The starting design is an antibody Fv modelled against the small subunit of exodeoxyribonuclease 7 from Erysipelotrichaceae. Every structure here is computed, and every effect on binding is a prediction rather than a measurement.

Target sequence: MENKMTFRERMNRLDTVVNQLERNEVELEDAIDLLKEALTIVKSCDEQLQGFEAQVAQLIGDEGEAEHE

Starting design: VH: QVQLQQPGTELVKPGASVKLSCKASGYTFTNSDMHWVKQRPGQGLEWIGHINSGSGDTNYNEKFKRMATLTVDKSSSTAYMQLSSLTSEDSAVYYCARSLVPGSVLLKYWGQGTSVTVSS VL: EIQMTQTTSSLSASLGDRVTISCRASQDLDGNLNWYQQKPDGTVKLLIYYADNLASGVPSRFSGSGSGTDYSLTISNLEQEDIATYFCQQVLSTPWTFGGGTKLEIK

Predicted starting complex, target first:
């Protein structure tokens, strides 16, 4: 969908958050919120990758059906 | 302790400009985005835009792009929003709010707001 | 631009009640929704981010839920300090937009 975040956009947001956690420049409570933000983005990326895997499996299945015909 | 200090009030004449300040303390100023939000009396909140306090890169809500200019002064850890050609519709409270880090969508820390009154 | 609707502009409830505030988006947000509390003195606080994550320092009686276009903020065991206006905000795409707010009063 044209209004959903792309995988690249999700990864860019994640890279920013992770870099800040690695620099250890935030207070503990803010680091916890940043970690939760990062984990939420990771979950969204995983769901998007699972969607891509399903699309690939469908395409492979469709090609198999065409071979039988 | 993270604090964003804003002046309490500004009185401005129609057609004039005002430069609102947001002085930050208690964190690394150049390592976040500063966002600005408008609230008219009895109304909801409108996002004006943000500035990366390190790079100076801006992103504006198109609705405000012709009247709002966001800047930062790194040496004083202060963000600014200049509003130009003011009308009575611009009378509002203007908040600054910081993201936790650049690109984060978490606006965790807010200033107390500056009440701008535009009257003749 | 994404429109955010909070149909209920004001509501009254009693101390100890469970209150649910609704927010609807004009398109699927994929959980990119935050909730804010604005106290009567104007103080604004982040409550919930990414639909259901409780921000650090926020009491556990606050919770968020929803997906797609429909989201909710729930306050269990309502307390006097919860008198405020509550705003949802989409953070999927710029310009970020807010709901019109729901003012909560304790009767």
């Amino acid at each position: 969908m044209e209004n959903k975040m792309t995988f690249r956009e999700r990864m860019n947001r994640l890279d920013t958050v992770v870099n800040q956690l690695e620099r250890n420049e935030v207070e503990l409570e803010d680091a916890i919120d940043l970690l939760k933000e990062a984990l939420t983005i990771v979950k969204s990326c995983d769901e998007q990758l699972q969607g891509f895997e399903a699309q690939v499996a469908q395409l492979i299945g469709d090609e198999g059906e065409a071979e039988h015909e | 302790q993270v604090q964003l200090q804003q002046p309490g009030t500004e009185l401005v004449k129609p057609g004039a400009s005002v430069k609102l300040s947001c002085k930050a303390s208690g964190y690394t100023f150049t390592n976040s985005d500063m966002h600005w939000v408008k609230q008219r009396p009895g109304q909801g909140l409108e996002w004006i835009g943000h500035i990366n306090s390190g790079s100076g890169d801006t992103n504006y809500n198109e609705k405000f792009k012709r009247m709002a200019t966001l800047t930062v002064d790194k040496s004083s850890s202060t963000a600014y929003m200049q509003l130009s050609s003011l009308t009575s519709e611009d009378s509002a409270v203007y908040y600054c709010a910081r993201s936790l880090v650049p690109g984060s969508v978490l606006l965790k820390y807010w200033g107390q707001g500056t009440s701008v009154t535009v009257s003749s | 631009e994404i429109q955010m609707t909070q149909t209920t502009s004001s509501l009254s409830a009693s101390l100890g009640d469970r209150v649910t505030i609704s927010c609807r988006a004009s398109q699927d947000l994929d959980g990119n929704l935050n909730w804010y509390q604005q106290k009567p003195d104007g103080t604004v606080k982040l409550l919930i981010y990414y639909a259901d994550n409780l921000a650090s320092g926020v009491p556990s009686r606050f919770s968020g839920s929803g997906s797609g276009t429909d989201y909710s903020l729930t306050i269990s065991n309502l307390e006097q300090e919860d008198i405020a206006t509550y705003f949802c905000q989409q953070v999927l795409s710029t310009p970020w937009t807010f709901g019109g707010g729901t003012k909560l009063e304790i009767k």

Residues are numbered sequentially along each chain, not by an antibody scheme. Heavy-chain CDR-H3 lies against the target's helices at Q20, D30, D33, L34 and E37. Light-chain CDR-L2 meets the target from E29 to T40, while CDR-L1 and CDR-L3 face its basic N-terminal region, including N3, K4, R10 and R13. This Fv is the first working design.

## Trial 1: Light-chain 56 and 91

This trial pairs light-chain S56->H and V91->W. S56 hydrogen-bonds to target E29 and D33, and the backbone of V91 to target R13.

Predicted affinity is about the same, so the working design stays. H56 still rests on E29 and keeps its backbone bond to D33, while W91 only grazes M5 and R13. Several contacts with R13 disappear, perhaps offset by a new one from the backbone of heavy-chain G103.

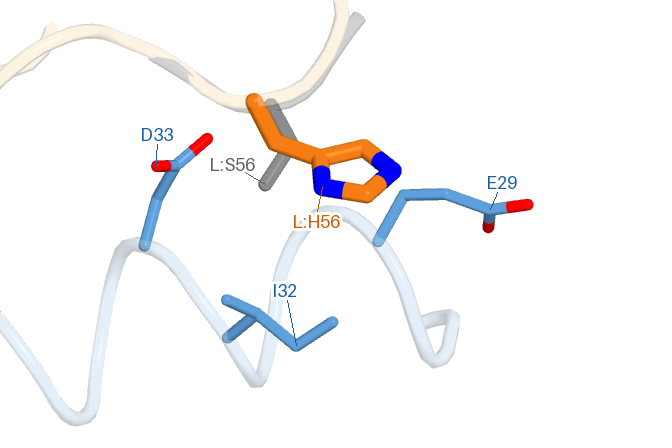
Light-chain S56->H beside target E29, I32 and D33, with the old side chain gray, the new one orange and target residues blue. Here and below, any dashes link polar atoms that lie close in one sampled model; the discussion ignores those that don't recur across predictions.

## Trial 2: Light-chain 27

Light-chain Q27->N shortens a CDR-L1 amide that packs and hydrogen-bonds with target N3.

The mutation is predicted to be tolerated, without a gain, and is not kept. N27 still lies against N3 but loses the hydrogen bond, which apparently contributes little.

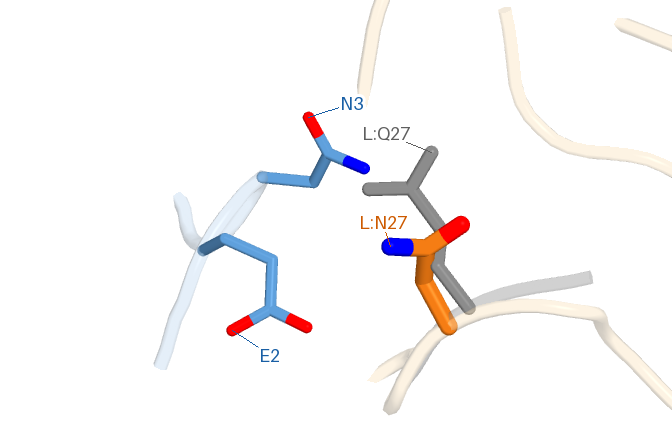
Light-chain Q27->N near target E2 and N3.

## Trial 3: Heavy-chain 100 and 102

Heavy-chain L100->R and P102->A both alter CDR-H3. L100 sits against target D30 and L34, and P102 against Q20.

The pair is predicted to be severely damaging and is discarded. The complex can no longer be modelled with confidence, so contacts offer no explanation. Arginine might seem a match for D30, but a long, charged side chain may fit poorly beside nonpolar L34.

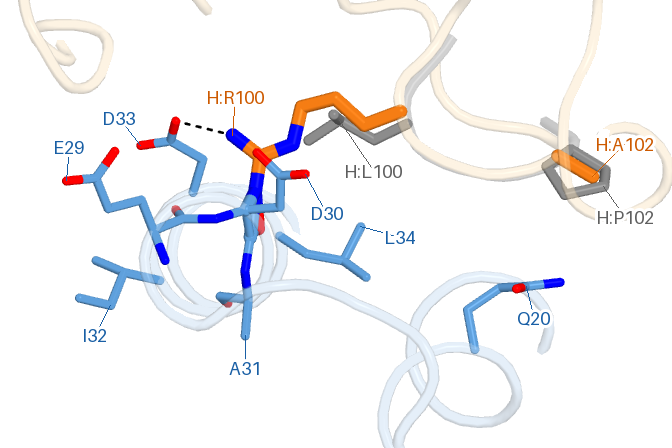
Heavy-chain L100->R and P102->A, with target Q20, D30, D33 and L34.

## Trial 4: Light-chain 29

Light-chain L29->Y places an aromatic ring at a CDR-L1 position that has no consistent contact with the target.

Predicted affinity hardly moves, and leucine stays. Y29 does not engage the target either. Nearby, light-chain L92 gains contact with target K4, and N32 loses its bond to target R13.

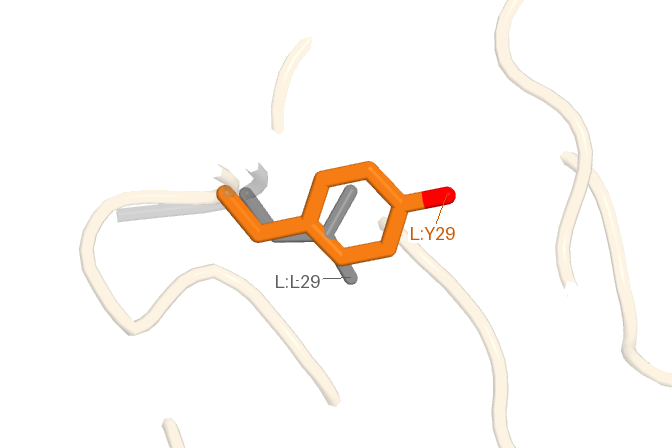
Light-chain L29->Y, with no target residue close enough to draw.

## Trial 5: Heavy-chain 55 and light-chain 54

Heavy-chain S55->N accompanies light-chain L54->T. S55, in CDR-H2, makes no lasting target contact, while L54 bonds to target K36 through its backbone.

Together they are expected to make little difference, and neither is adopted. N55 remains out of contact and T54 keeps the bond, plausibly because a backbone interaction asks little of the side chain.

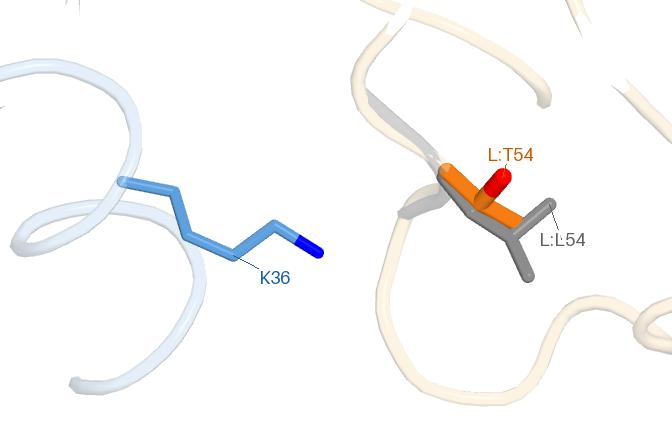
Light-chain L54->T beside target K36.

## Trial 6: Light-chain 28

Light-chain D28->N removes the charge from a residue that packs against target K4 and forms a salt bridge with it.

Predicted affinity is essentially unchanged, as is the working design. N28 lets go of K4, and the contacts around target R13 reshuffle. A salt bridge to a lysine in a terminal loop may be worth little, since water competes for exposed charges.

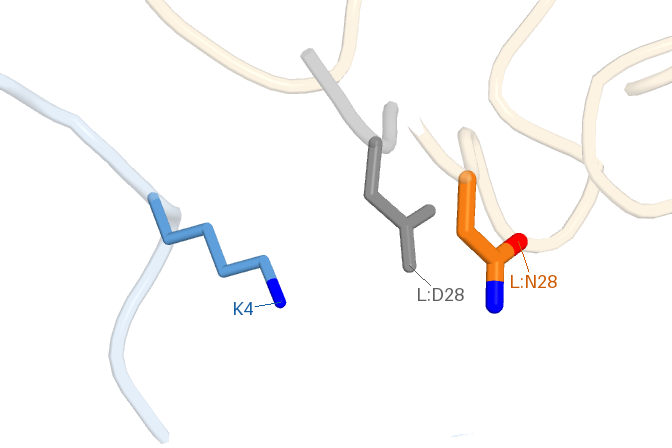
Light-chain D28->N near target K4.

## Trial 7: Light-chain 27 and 32

Light-chain Q27->N returns, now with N32->D. Q27 hydrogen-bonds to target N3, and N32 to target R13.

Predicted affinity is higher, and both mutations enter the working design. N27 only brushes N3, but D32 forms salt bridges with R10 and R13. Since Q27->N alone was neutral, the likely source of the gain is the carboxylate, which complements arginines on neighboring turns of a helix.

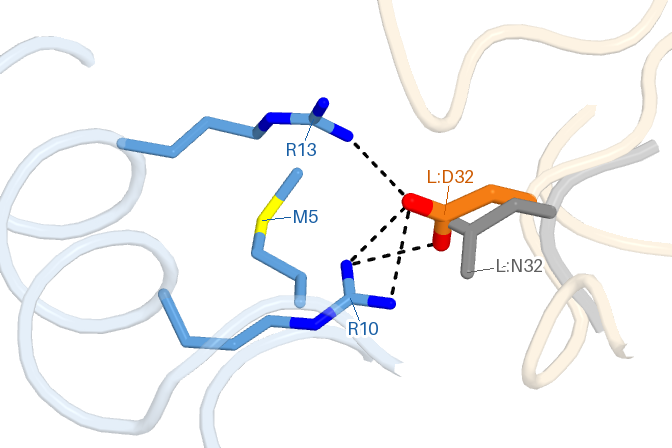
Light-chain N32->D with target M5, R10 and R13.

## Trial 8: Light-chain 32

Light-chain D32->S replaces the aspartate that bridges target R10 and R13 with a small, neutral residue.

This is expected to hurt, so D32 remains. S32 holds no steady contact with the target, and light-chain Y50 loses a hydrogen bond to target E37. With both serine and asparagine faring worse than aspartate, the position seems to need negative charge more than mere polarity.

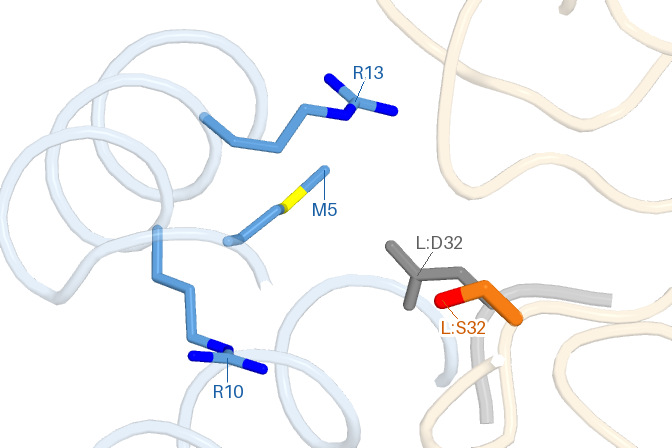
Light-chain D32->S with target M5, R10 and R13.

## Trial 9: Heavy-chain 102

Heavy-chain P102->A is now tried alone, removing the proline ring that rests on target Q20.

The mutation is predicted to be advantageous and is carried forward. A102 touches T16 and Q20 only lightly, so contacts do not explain the gain, though alanine may let the loop settle more comfortably. The result points to L100->R as the probable problem in trial 3, although the background has since changed.

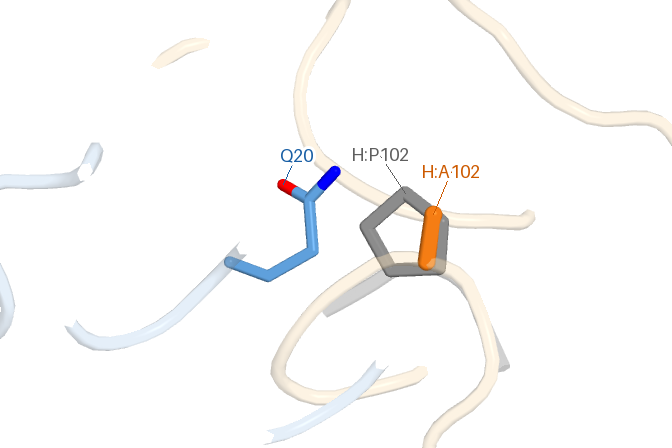
Heavy-chain P102->A beside target Q20.

## Trial 10: Heavy-chain 106 and light-chain 29

Heavy-chain L106->Q is combined with light-chain L29->Y. L106 lies against target D33 and E37, while L29 by now grazes target R10.

The combination is expected to help, and both mutations are kept. Q106 hydrogen-bonds to E37 and the backbone of D33, so an amide plausibly suits this acidic surface better than leucine, even though heavy-chain K108 loses its salt bridge to D33. Y29 now packs against target N3, which also gains backbone bonds from light-chain N27 and D28. Either mutation, or both, could account for the gain.

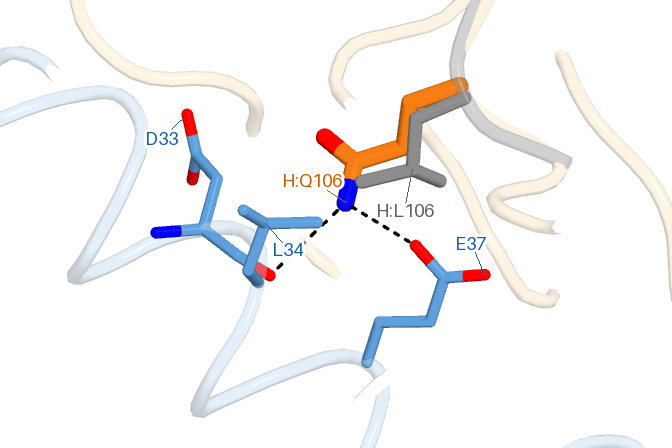
Heavy-chain L106->Q among target D33, L34 and E37.

## Trial 11: Light-chain 29 and 54

Light-chain Y29->L restores the original leucine, alongside L54->T. Y29 rests on target N3, and the backbone of L54 bonds to target K36.

Predicted affinity is lower, and the pair is dropped. L29 scarcely reaches R10, and light-chain N27, D28 and D30 lose their backbone bonds to N3. Tyrosine may therefore help organize CDR-L1 in this background, although it made no difference in trial 4. T54, tolerated earlier, also loses the K36 bond here and may share the blame.

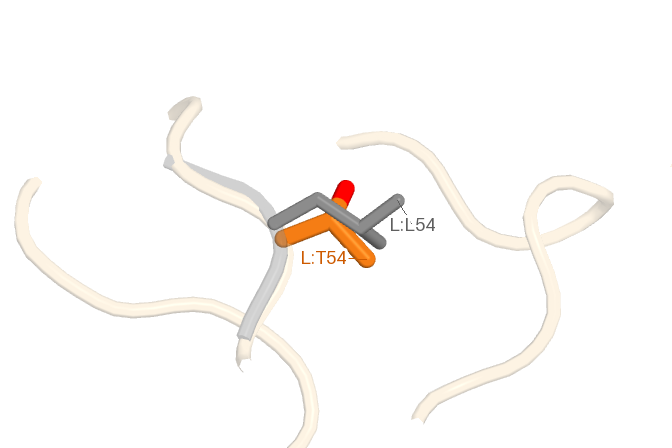
Light-chain L54->T, with no target residue close enough to draw.

## Trial 12: Heavy-chain 100 and 109

Heavy-chain L100->M and Y109->A change residues that both pack against target D30. L100 also touches L34, and Y109 hydrogen-bonds to D30.

These mutations are predicted to be damaging and are not retained. M100 preserves leucine's contacts and adds D33, whereas A109 no longer reaches the target. Losing the tyrosine is the likelier cause, though neither mutation is tested alone.

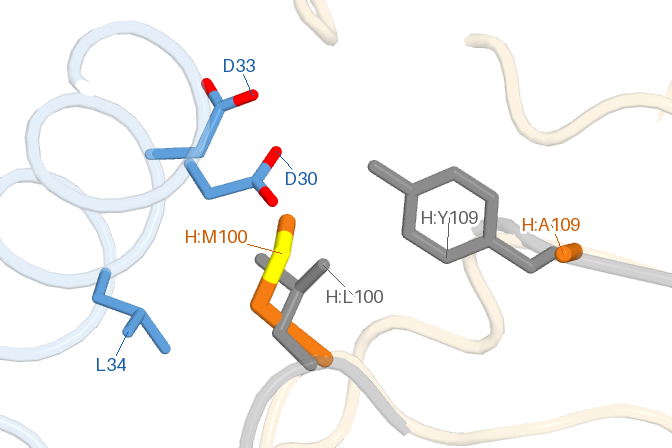
Heavy-chain L100->M and Y109->A, with target D30, D33 and L34.

## Trial 13: Light-chain 27 and 30

Light-chain N27->Q comes with D30->N. N27 contacts target N3, while D30 forms salt bridges with target K4 and R10 and bonds to the backbones of N3 and M5.

The pair lowers predicted affinity, leaving the working design as it is. Q27 still packs against N3 but lacks the backbone bond, and N30 is left with only a hydrogen bond to R10. Because the two amides at position 27 were interchangeable earlier, the lost charge probably matters more.

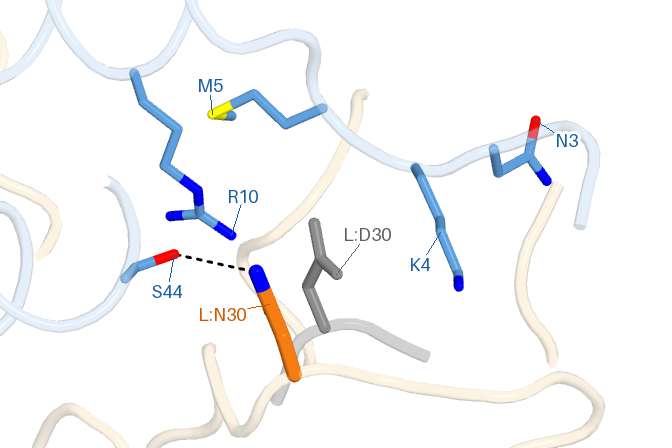
Light-chain D30->N with target N3, K4, M5, R10 and S44.

## Trial 14: Light-chain 54 and 91

Light-chain L54->I and V91->I are conservative swaps at residues whose backbones bond to target K36 and R13, respectively.

Both are predicted to be tolerated together, but with no gain they are set aside. The backbone bonds survive, consistent with these side chains playing a minor part at the interface.

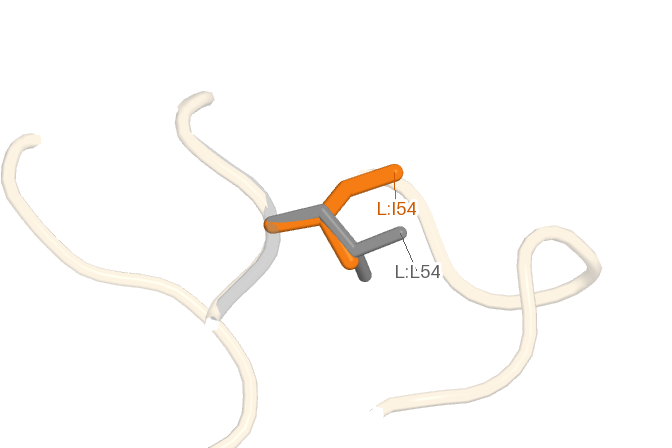
Light-chain L54->I, with no target residue close enough to draw.

## Trial 15: Heavy-chain 106 and light-chain 56

Heavy-chain Q106->Y is paired with light-chain S56->K. Q106 hydrogen-bonds to target D33 and E37, and S56 to target E29 and D33.

Predicted affinity is far lower, and neither mutation is kept. Y106 retains hydrogen bonds to both partners, but heavy-chain V105 loses its backbone bond to E37. K56 lies against E29 and I32, giving up serine's side-chain bonds without forming a salt bridge. Histidine gave up the same bonds with little effect in trial 1, so these contacts do not fully explain the drop. Crowding around D33 is one possibility.

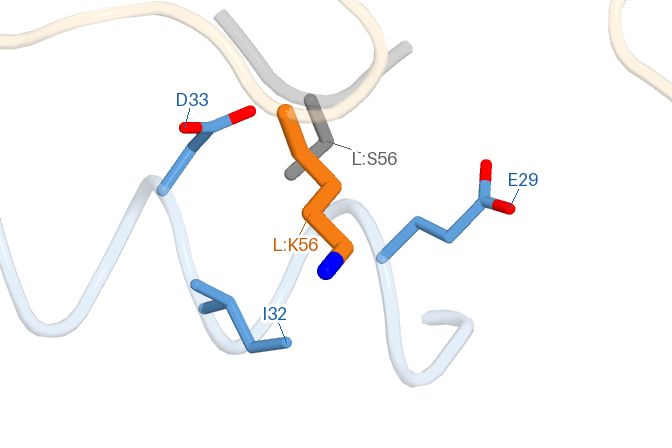
Light-chain S56->K beside target E29, I32 and D33.

## The resulting design

The best design is the one from trial 10, carrying heavy-chain P102->A and L106->Q with light-chain Q27->N, L29->Y and N32->D. Its predicted affinity is far higher than at the start, and its interface is modelled with moderate confidence.

Final design: VH: QVQLQQPGTELVKPGASVKLSCKASGYTFTNSDMHWVKQRPGQGLEWIGHINSGSGDTNYNEKFKRMATLTVDKSSSTAYMQLSSLTSEDSAVYYCARSLVAGSVQLKYWGQGTSVTVSS VL: EIQMTQTTSSLSASLGDRVTISCRASNDYDGDLNWYQQKPDGTVKLLIYYADNLASGVPSRFSGSGSGTDYSLTISNLEQEDIATYFCQQVLSTPWTFGGGTKLEIK

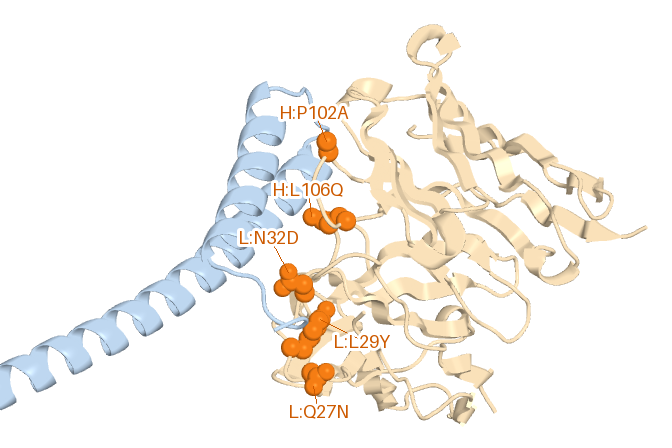
The whole final complex, with the target pale blue, the binder pale orange and side chains that differ from the start as orange spheres.

## What this target wants from a binder

Against the target's basic patch of K4, R10 and R13, the predictions favor aspartate at light-chain 32 and probably 30, while the charge at 28 appears dispensable. In that setting they also lean toward tyrosine at light-chain 29, packed against target N3.

Along the acidic helix, they favor neutral hydrogen-bonding side chains: glutamine at heavy-chain 106 for target D33 and E37, tyrosine at heavy-chain 109 for target D30, and serine at light-chain 56, though the evidence for each comes from paired mutations. Heavy-chain 100 appears best kept nonpolar beside target L34, and alanine is preferred to proline at 102. Light-chain 54 and 91 contribute mainly through their backbones and allow some variation.

The predictions argue against neutralizing light-chain 30 or 32, and against assuming that an acidic surface will welcome long basic side chains. Both variants that tried this, with arginine at heavy-chain 100 or lysine at light-chain 56, have much lower predicted affinity, although each also carries a second mutation.